Client: The target is a DUF4168 domain-containing protein from Flavobacteriaceae: MMLKTMKLKSMLLAAGMLTATLSFAQTAPIPQQQNQSQIDVSDAELNKFAKVFQGLQVANQDIQGKMMAVIEAEEMDVATFNKIHKAKLENTEVDAAPEDIKKHEKAVEKIEVMQVDFQKQMESLITDSGLSIERYQEIATAMQADQELQQRLQKILMG

The starting minibinder is: NSALDFLEELMKAPGLSPKVKLMIIFFIIMIIIIRQRRNDDDDDDDDDDDDDRRRQSALFALIFILIAVRRDRRQ

This is the structural model for those sequences.
Amino acid sequence: MMLKTMKLKSMLLAAGMLTATLSFAQTAPIPQQQNQSQIDVSDAELNKFAKVFQGLQVANQDIQGKMMAVIEAEEMDVATFNKIHKAKLENTEVDAAPEDIKKHEKAVEKIEVMQVDFQKQMESLITDSGLSIERYQEIATAMQADQELQQRLQKILMG
Amino acid sequence: NSALDFLEELMKAPGLSPKVKLMIIFFIIMIIIIRQRRNDDDDDDDDDDDDDRRRQSALFALIFILIAVRRDRRQ
């Protein structure tokens, strides 16, 4: 099954892309910082973003407790859960007892319902703030790499 | 931080649904912001129970995200 070797082929593809990138770069001027520069985020927009972020932190605490309770109710430790899940994600053979594989499946079904609910809460928090989903995503994406934007957010959260 | 590095690399994967990307970005930002607050000068009263809770929260976030990614791939 070719899928069992995807990790190794992904490494080979990364090496090939590095070589192809060098070939492409010889013909294009390097863009000056325009699309890499920060997007403009107003203080009003960032305050809305901060309120959404705080609401999501509360929702995350609730889901974290519920998820742990689901795994504990199956009488399965987290290490065993992770081993089974990693194998299924990588499409490798699962080195676990059949009983634990069934427990993992039951826990995942319940947690997937929680994820659907969390995603709905996230969308409601965003739209209720006055931000569009698209605008929230733009700000969040820029936040990952923009230290000045991160610092502005921190000041709002502290203040 | 291995959890942050993993989530940032995961964001580069092709085929993630927009809803799963939004979830991953939330957890990335949460880790960045929490880590920056901890780099403050207040290092007294460090409790072993607090460290265990933080490690458990990071592990939970990884498990939660990996379940969502697998769900995306199965659809």
């Amino acid at each position: 099954m070719m899928l069992k070797t995807m990790k190794l082929k992904s490494m080979l593809l990364a090496a090939g892309m590095l070589t192809a990138t060098l070939s492409f770069a010889q013909t294009a001027p390097i863009p000056q910082q325009q699309n890499q520069s920060q997007i403009d985020v107003s203080d009003a927009e960032l305050n809305k973003f901060a309120k959404v972020f705080q609401g999501l932190q509360v929702a995350n605490q609730d889901i974290q407790g519920k998820m742990m309770a689901v795994i504990e109710a199956e009488e399965m430790d987290v290490a065993t859960f992770n081993k089974i899940h990693k194998a299924k994600l990588e499409n490798t053979e699962v080195d676990a007892a059949p009983e634990d594989i069934k427990k993992h499946e039951k826990a995942v079904e319940k947690i997937e319902v929680m994820q659907v609910d969390f995603q709905k809460q996230m969308e409601s928090l965003i739209t209720d703030s006055g931000l569009s989903i698209e605008r929230y995503q733009e700000i969040a994406t820029a936040m990952q790499a923009d230290q000045e934007l991160q610092q502005r957010l921190q000041k709002i959260l502290m203040g | 931080n291995s959890a942050l590095d993993f989530l940032e690399e995961l964001m580069k994967a092709p085929g993630l649904s927009p809803k799963v990307k939004l979830m991953i970005i939330f957890f990335i930002i949460m880790i960045i912001i929490i880590r920056q607050r901890r780099n403050d000068d207040d290092d007294d009263d460090d409790d072993d129970d607090d460290d265990d809770r933080r490690r458990q929260s990071a592990l939970f976030a990884l498990i939660f995200i990996l379940i969502a990614v697998r769900r995306d791939r199965r659809q």

Consultant: Every structure and binding outcome here is a computed prediction, not a measurement.

Client: The binder's Ala68, in its third helix, grazes the target's Gln115. Does the A68P mutant bind more tightly than the starting design?

Consultant: No, predicted binding is far weaker, and no reliable pose emerges. Proline lacks the backbone hydrogen a helix needs, so it probably distorts this one.

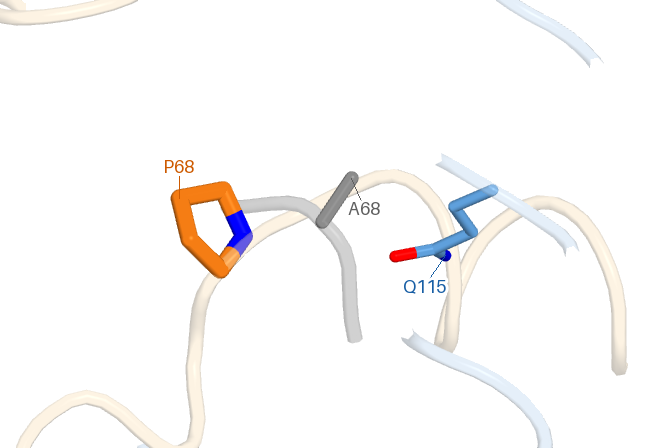
A68P near target Gln115, with the old side chain gray, the new one orange and target residues blue. The close-ups each come from a single predicted structure, whose polar contacts are dashed; some don't hold up in repeat predictions, and the text doesn't count them.

Client: Suppose I25R goes into the binder's second helix, where Ile25 rests on target Ala140. What happens?

Consultant: Probably little change in predicted binding. Arginine keeps that contact, adds target Thr141 and hydrogen-bonds to Gln144. Its long stem may stand in for isoleucine.

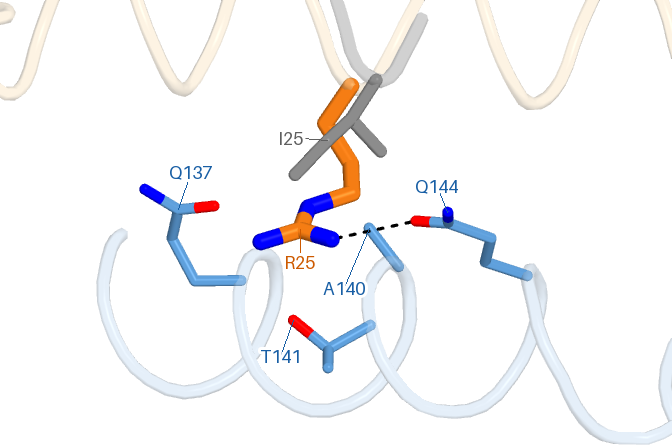
I25R with target Gln137, Ala140, Thr141 and Gln144.

Client: Binder Ile33 lies against target Leu153 and Gln154. Would I33T strengthen the grip?

Consultant: No, modelled binding stays roughly where it is. Threonine touches target Phe53 instead, perhaps offsetting the lost contacts.

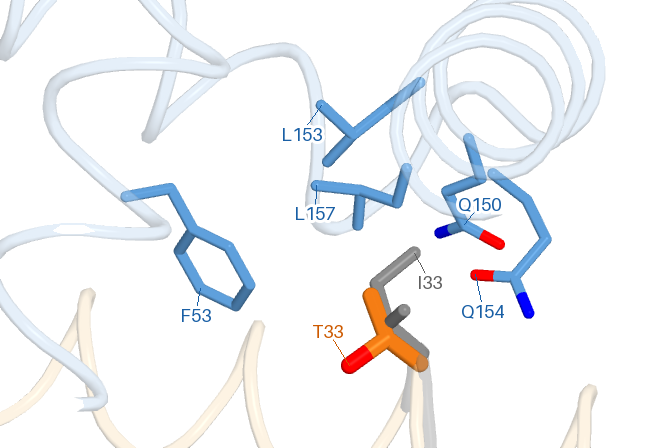
I33T with target Phe53, Leu153 and Gln154.

Client: Binder Ile67 nestles among target Phe81, His85, Val108, Ile111 and Gln115. Does I67F bind more tightly?

Consultant: No, predicted binding is weaker. Phenylalanine finds no stable contact, the binder shifts, and its Ile63 leaves target Met67 and Phe81. The ring is probably too bulky for this pocket.

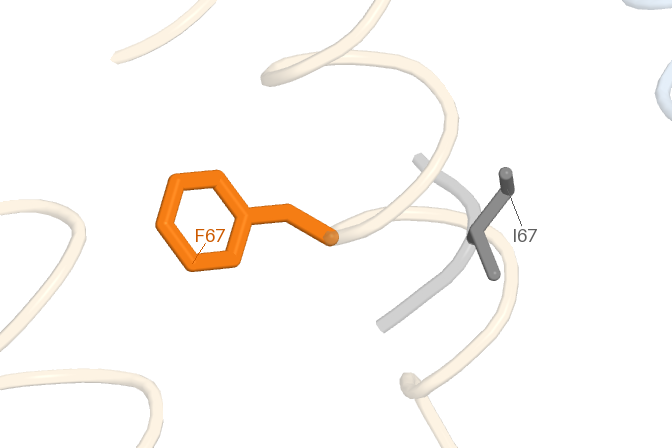
I67F, with the earlier binder laid onto the mutant's pose.

Client: What if we introduce R73E? Binder Arg73 only brushes target Leu89.

Consultant: Little change is expected. The pose moves and glutamate forms a salt bridge with target Lys7, but contacts elsewhere are lost, possibly cancelling any benefit.

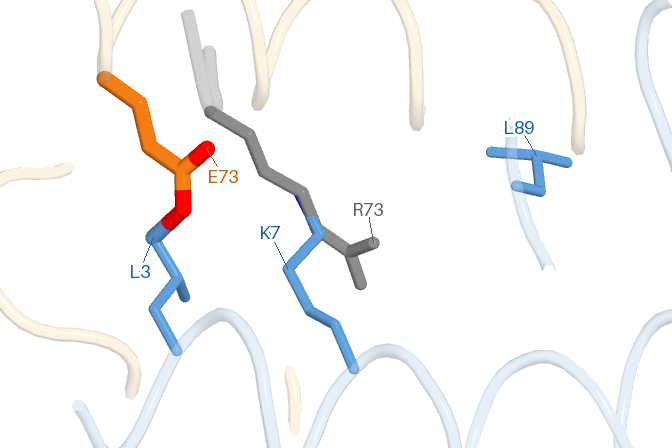
R73E with target Leu3, Lys7 and Leu89.

Client: Binder Leu66 leans on target Leu89. Would L66F strengthen the hold?

Consultant: No, it weakens the predicted hold. The ring reaches target His85 as well as Leu89, but binder Ile63 loses target Asn82, and binder Ile67 loses target Phe81. The extra bulk may unseat these neighbors.

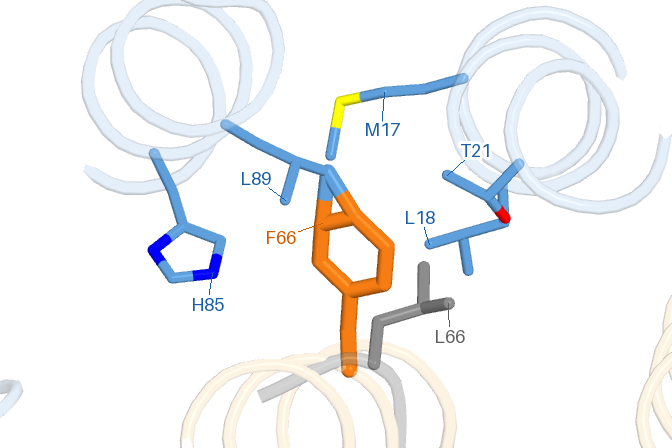
L66F with target residues including His85 and Leu89.

Client: Binder Phe64 contacts target Ile63, Met67, Ile111, Gln115 and Phe118, with a backbone hydrogen bond to Gln115. Is F64D a tighter binder?

Consultant: No, it is predicted to be weaker. In a shifted pose, aspartate keeps Met67 and Gln115 and adds a hydrogen bond to the latter, but loses both isoleucines and Phe118. A charge probably sits poorly on this oily patch.

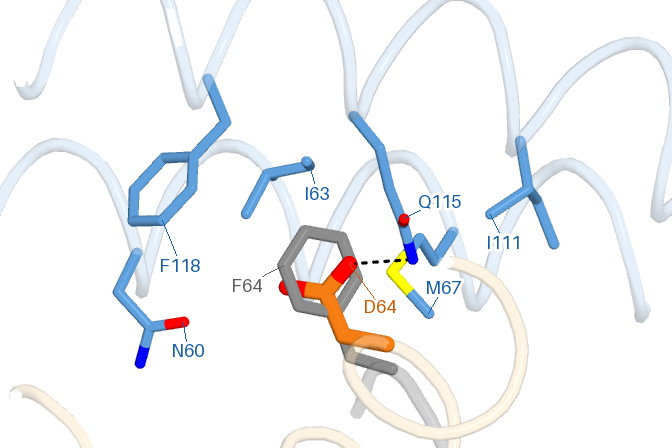
F64D with target Ile63, Met67, Ile111, Gln115 and Phe118.

Client: Suppose binder Arg73, at the fringe of target Leu89, takes the swap R73M. What follows?

Consultant: Hardly any predicted change. Methionine also just skims Leu89. With positive, negative and neutral residues faring alike, this position seems to matter little.

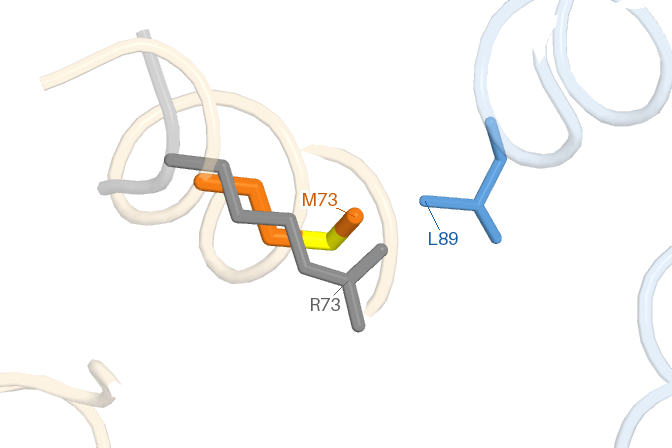
R73M beside target Leu89.

Client: Binder Ser57 hydrogen-bonds to target Gln64. Would S57D tighten the grip?

Consultant: No, computed binding stays about level. Aspartate also bonds to Gln64, so either small polar residue apparently serves.

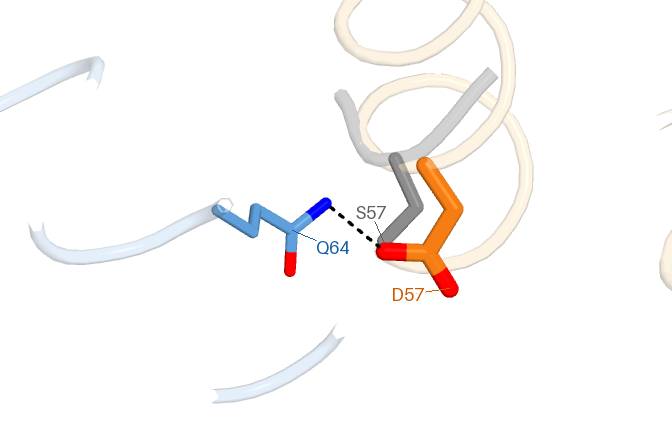
S57D beside target Gln64.

Client: Binder Ile32 sits against target Gln150. Does I32L bind more tightly?

Consultant: No, predicted binding is essentially unchanged. The binder moves, and leucine touches target Gln144 as well as Gln150. Trading similar oily residues against these polar neighbors probably offers little.

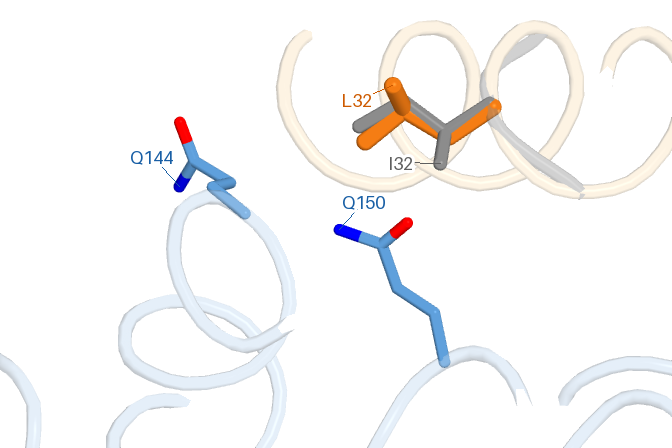
I32L with target Gln144 and Gln150.

Client: Binder Leu22 tucks against target Met122, Tyr136 and Gln137. What would L22F do?

Consultant: Binding is predicted to weaken greatly. The ring trades Tyr136 for target Ile133, the pose shifts, and binder Phe26 loses target Met122. This site likely cannot take a ring without displacing the helix.

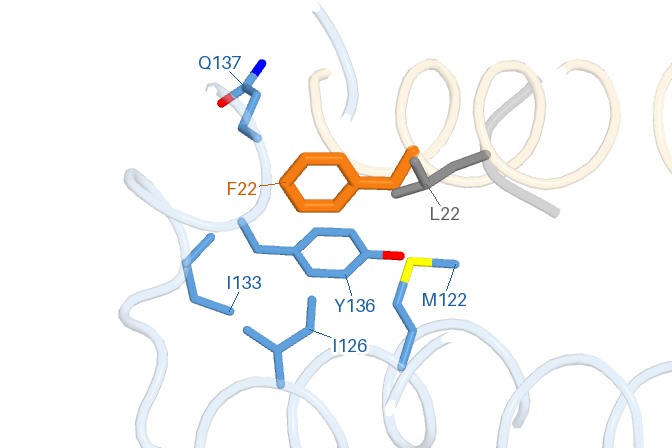
L22F with target Met122, Ile133, Tyr136 and Gln137.

Client: Binder Gln56 has no lasting contact with the target. Would Q56L strengthen binding?

Consultant: No, the prediction stays much the same. Leucine picks up Leu8 and Met11 near the target's N-terminus, but these contacts seem to add little.

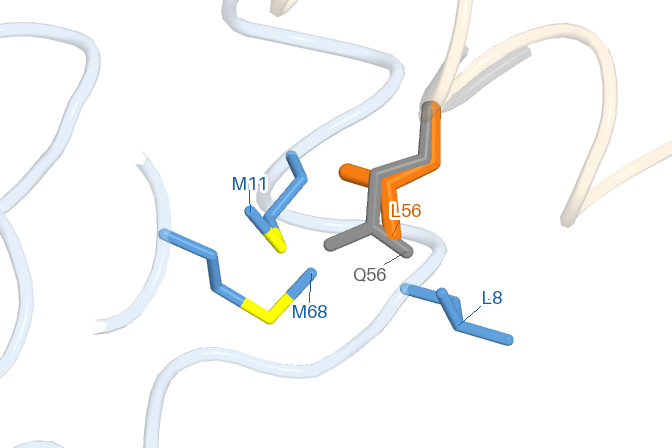
Q56L with target Leu8, Met11 and Met68.

Client: Back to binder Leu66, which rests on target Leu89. Does L66A bind more tightly?

Consultant: No, modelled binding is about the same. Alanine gives up Leu89, while its backbone hydrogen-bonds to target His85. This position apparently tolerates shrinking better than growing.

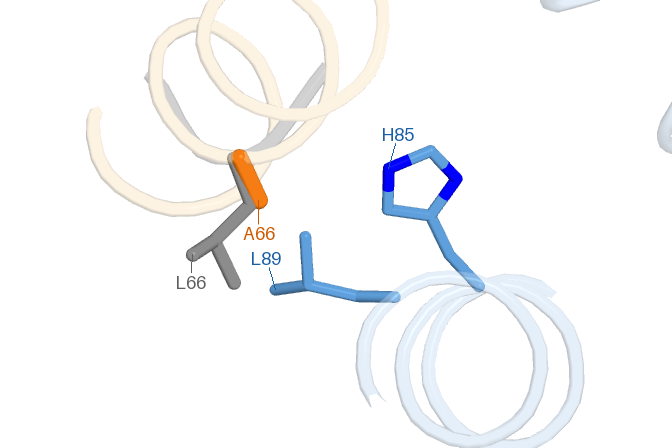
L66A with target His85 and Leu89.

Client: Suppose we make F64L, where the binder's ring meets target Ile63, Met67, Ile111, Gln115 and Phe118. What happens?

Consultant: Predicted binding improves, making this mutant the current lead. Leucine keeps only Ile63, Met67 and Gln115, and the backbone hydrogen bond goes. The binder resettles, bringing its Leu22 onto target Ile126 and its Met23 onto target Gln115. A smaller side chain may let both helices seat better, provided it stays oily, unlike aspartate.

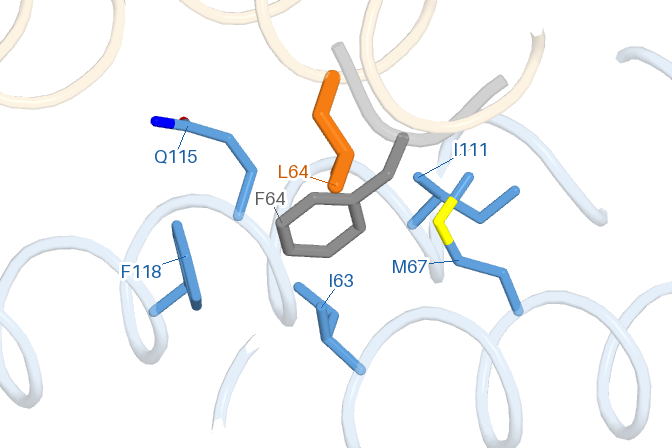
F64L with target Ile63, Met67, Ile111, Gln115 and Phe118.

Client: In the current lead, Ala58 makes no consistent target contact. Would adding A58V strengthen the grip?

Consultant: No, expected binding stays roughly where it is. The pose shifts, but valine finds no steady partner either, which probably explains its indifference.

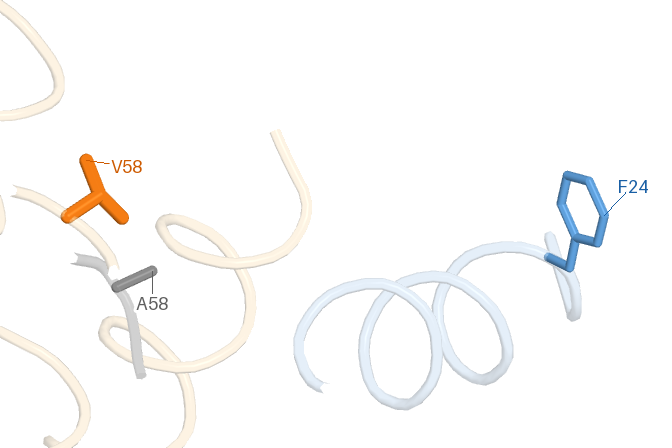
A58V near target Phe24.

Client: Binder Leu59 lies against target Asn82. Does L59S bind more tightly than the current lead?

Consultant: No, predicted binding is weaker. Serine scarcely reaches target Val78 and Asn82, while binder Phe60 loses target Ile71 and binder Ile63 loses target His85. Leucine's bulk probably steadies this stretch of helix against the target.

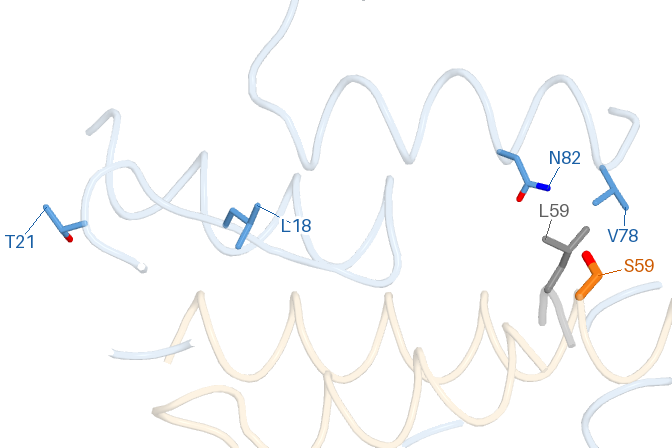
L59S with target residues including Val78 and Asn82.

Client: In the current lead, Arg71 touches target Val116. What would R71H do?

Consultant: It improves predicted binding, so the current lead now carries F64L+R71H. Histidine keeps Val116 and both touches and hydrogen-bonds to target Glu112, while binder Ile67 regains target His85. The compact polar ring likely fits here better than a long, flexible arginine.

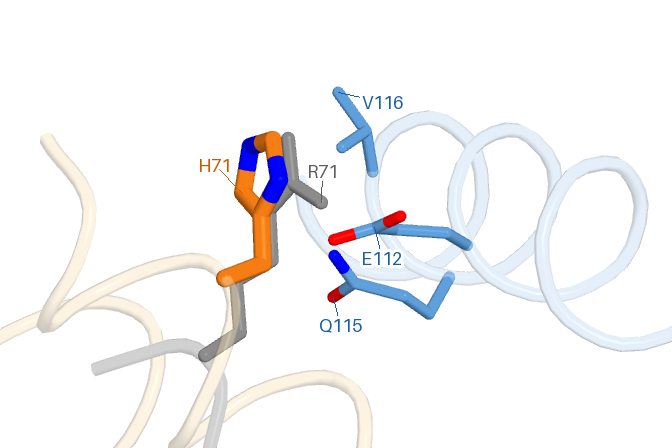
R71H with target Glu112, Gln115 and Val116.

Client: Binder Lys19 lies against target Gln119 and Glu123. Would K19E strengthen the current lead's grip?

Consultant: No, the predicted grip is far weaker, and the binder has no dependable pose. Placing a negative charge beside Glu123 probably turns attraction into repulsion.

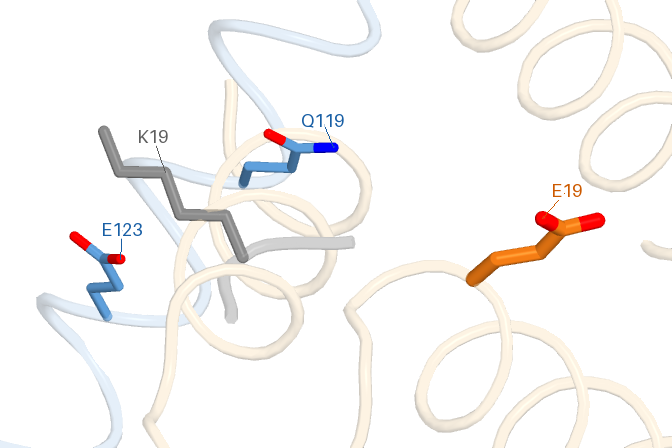
K19E near target Gln119 and Glu123.

Client: Which design is best overall?

Consultant: F64L+R71H, which has a confidently modelled interface and is predicted to bind better than the start: NSALDFLEELMKAPGLSPKVKLMIIFFIIMIIIIRQRRNDDDDDDDDDDDDDRRRQSALFALILILIAVRHDRRQ

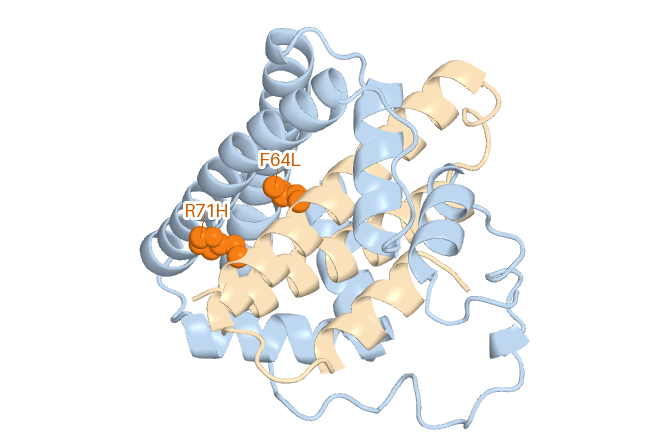
The final complex, with the target pale blue, the binder pale orange and the swapped side chains as orange spheres.

Client: So what does this target want from a binder?

Consultant: The predictions favor two largely oily helices with well-sized side chains. On the binder's second helix, they favor leucine at 22, against target Ile126, Ile133 and Tyr136, and lysine at 19, beside target Glu123. Binder Met23, Phe26 and Ile29 also cover hydrophobic target surface, including Phe53 and Phe118, though no swap tests them.

On the third helix, they favor leucine at 59 against target Asn82, leucine at 64 against target Ile63 and Met67, isoleucine at 67 by target Val108 and Ile111, and histidine at 71 bonded to target Glu112. Binder positions 25, 32, 33, 56, 57, 58 and 73 tolerate the swaps tried, without predicted gain.

The predictions argue against phenylalanine at binder positions 22, 66 and 67, negative charge at 19 and 64, serine at 59 and proline at 68. Overall, they reward fit more than added bulk or extra contacts.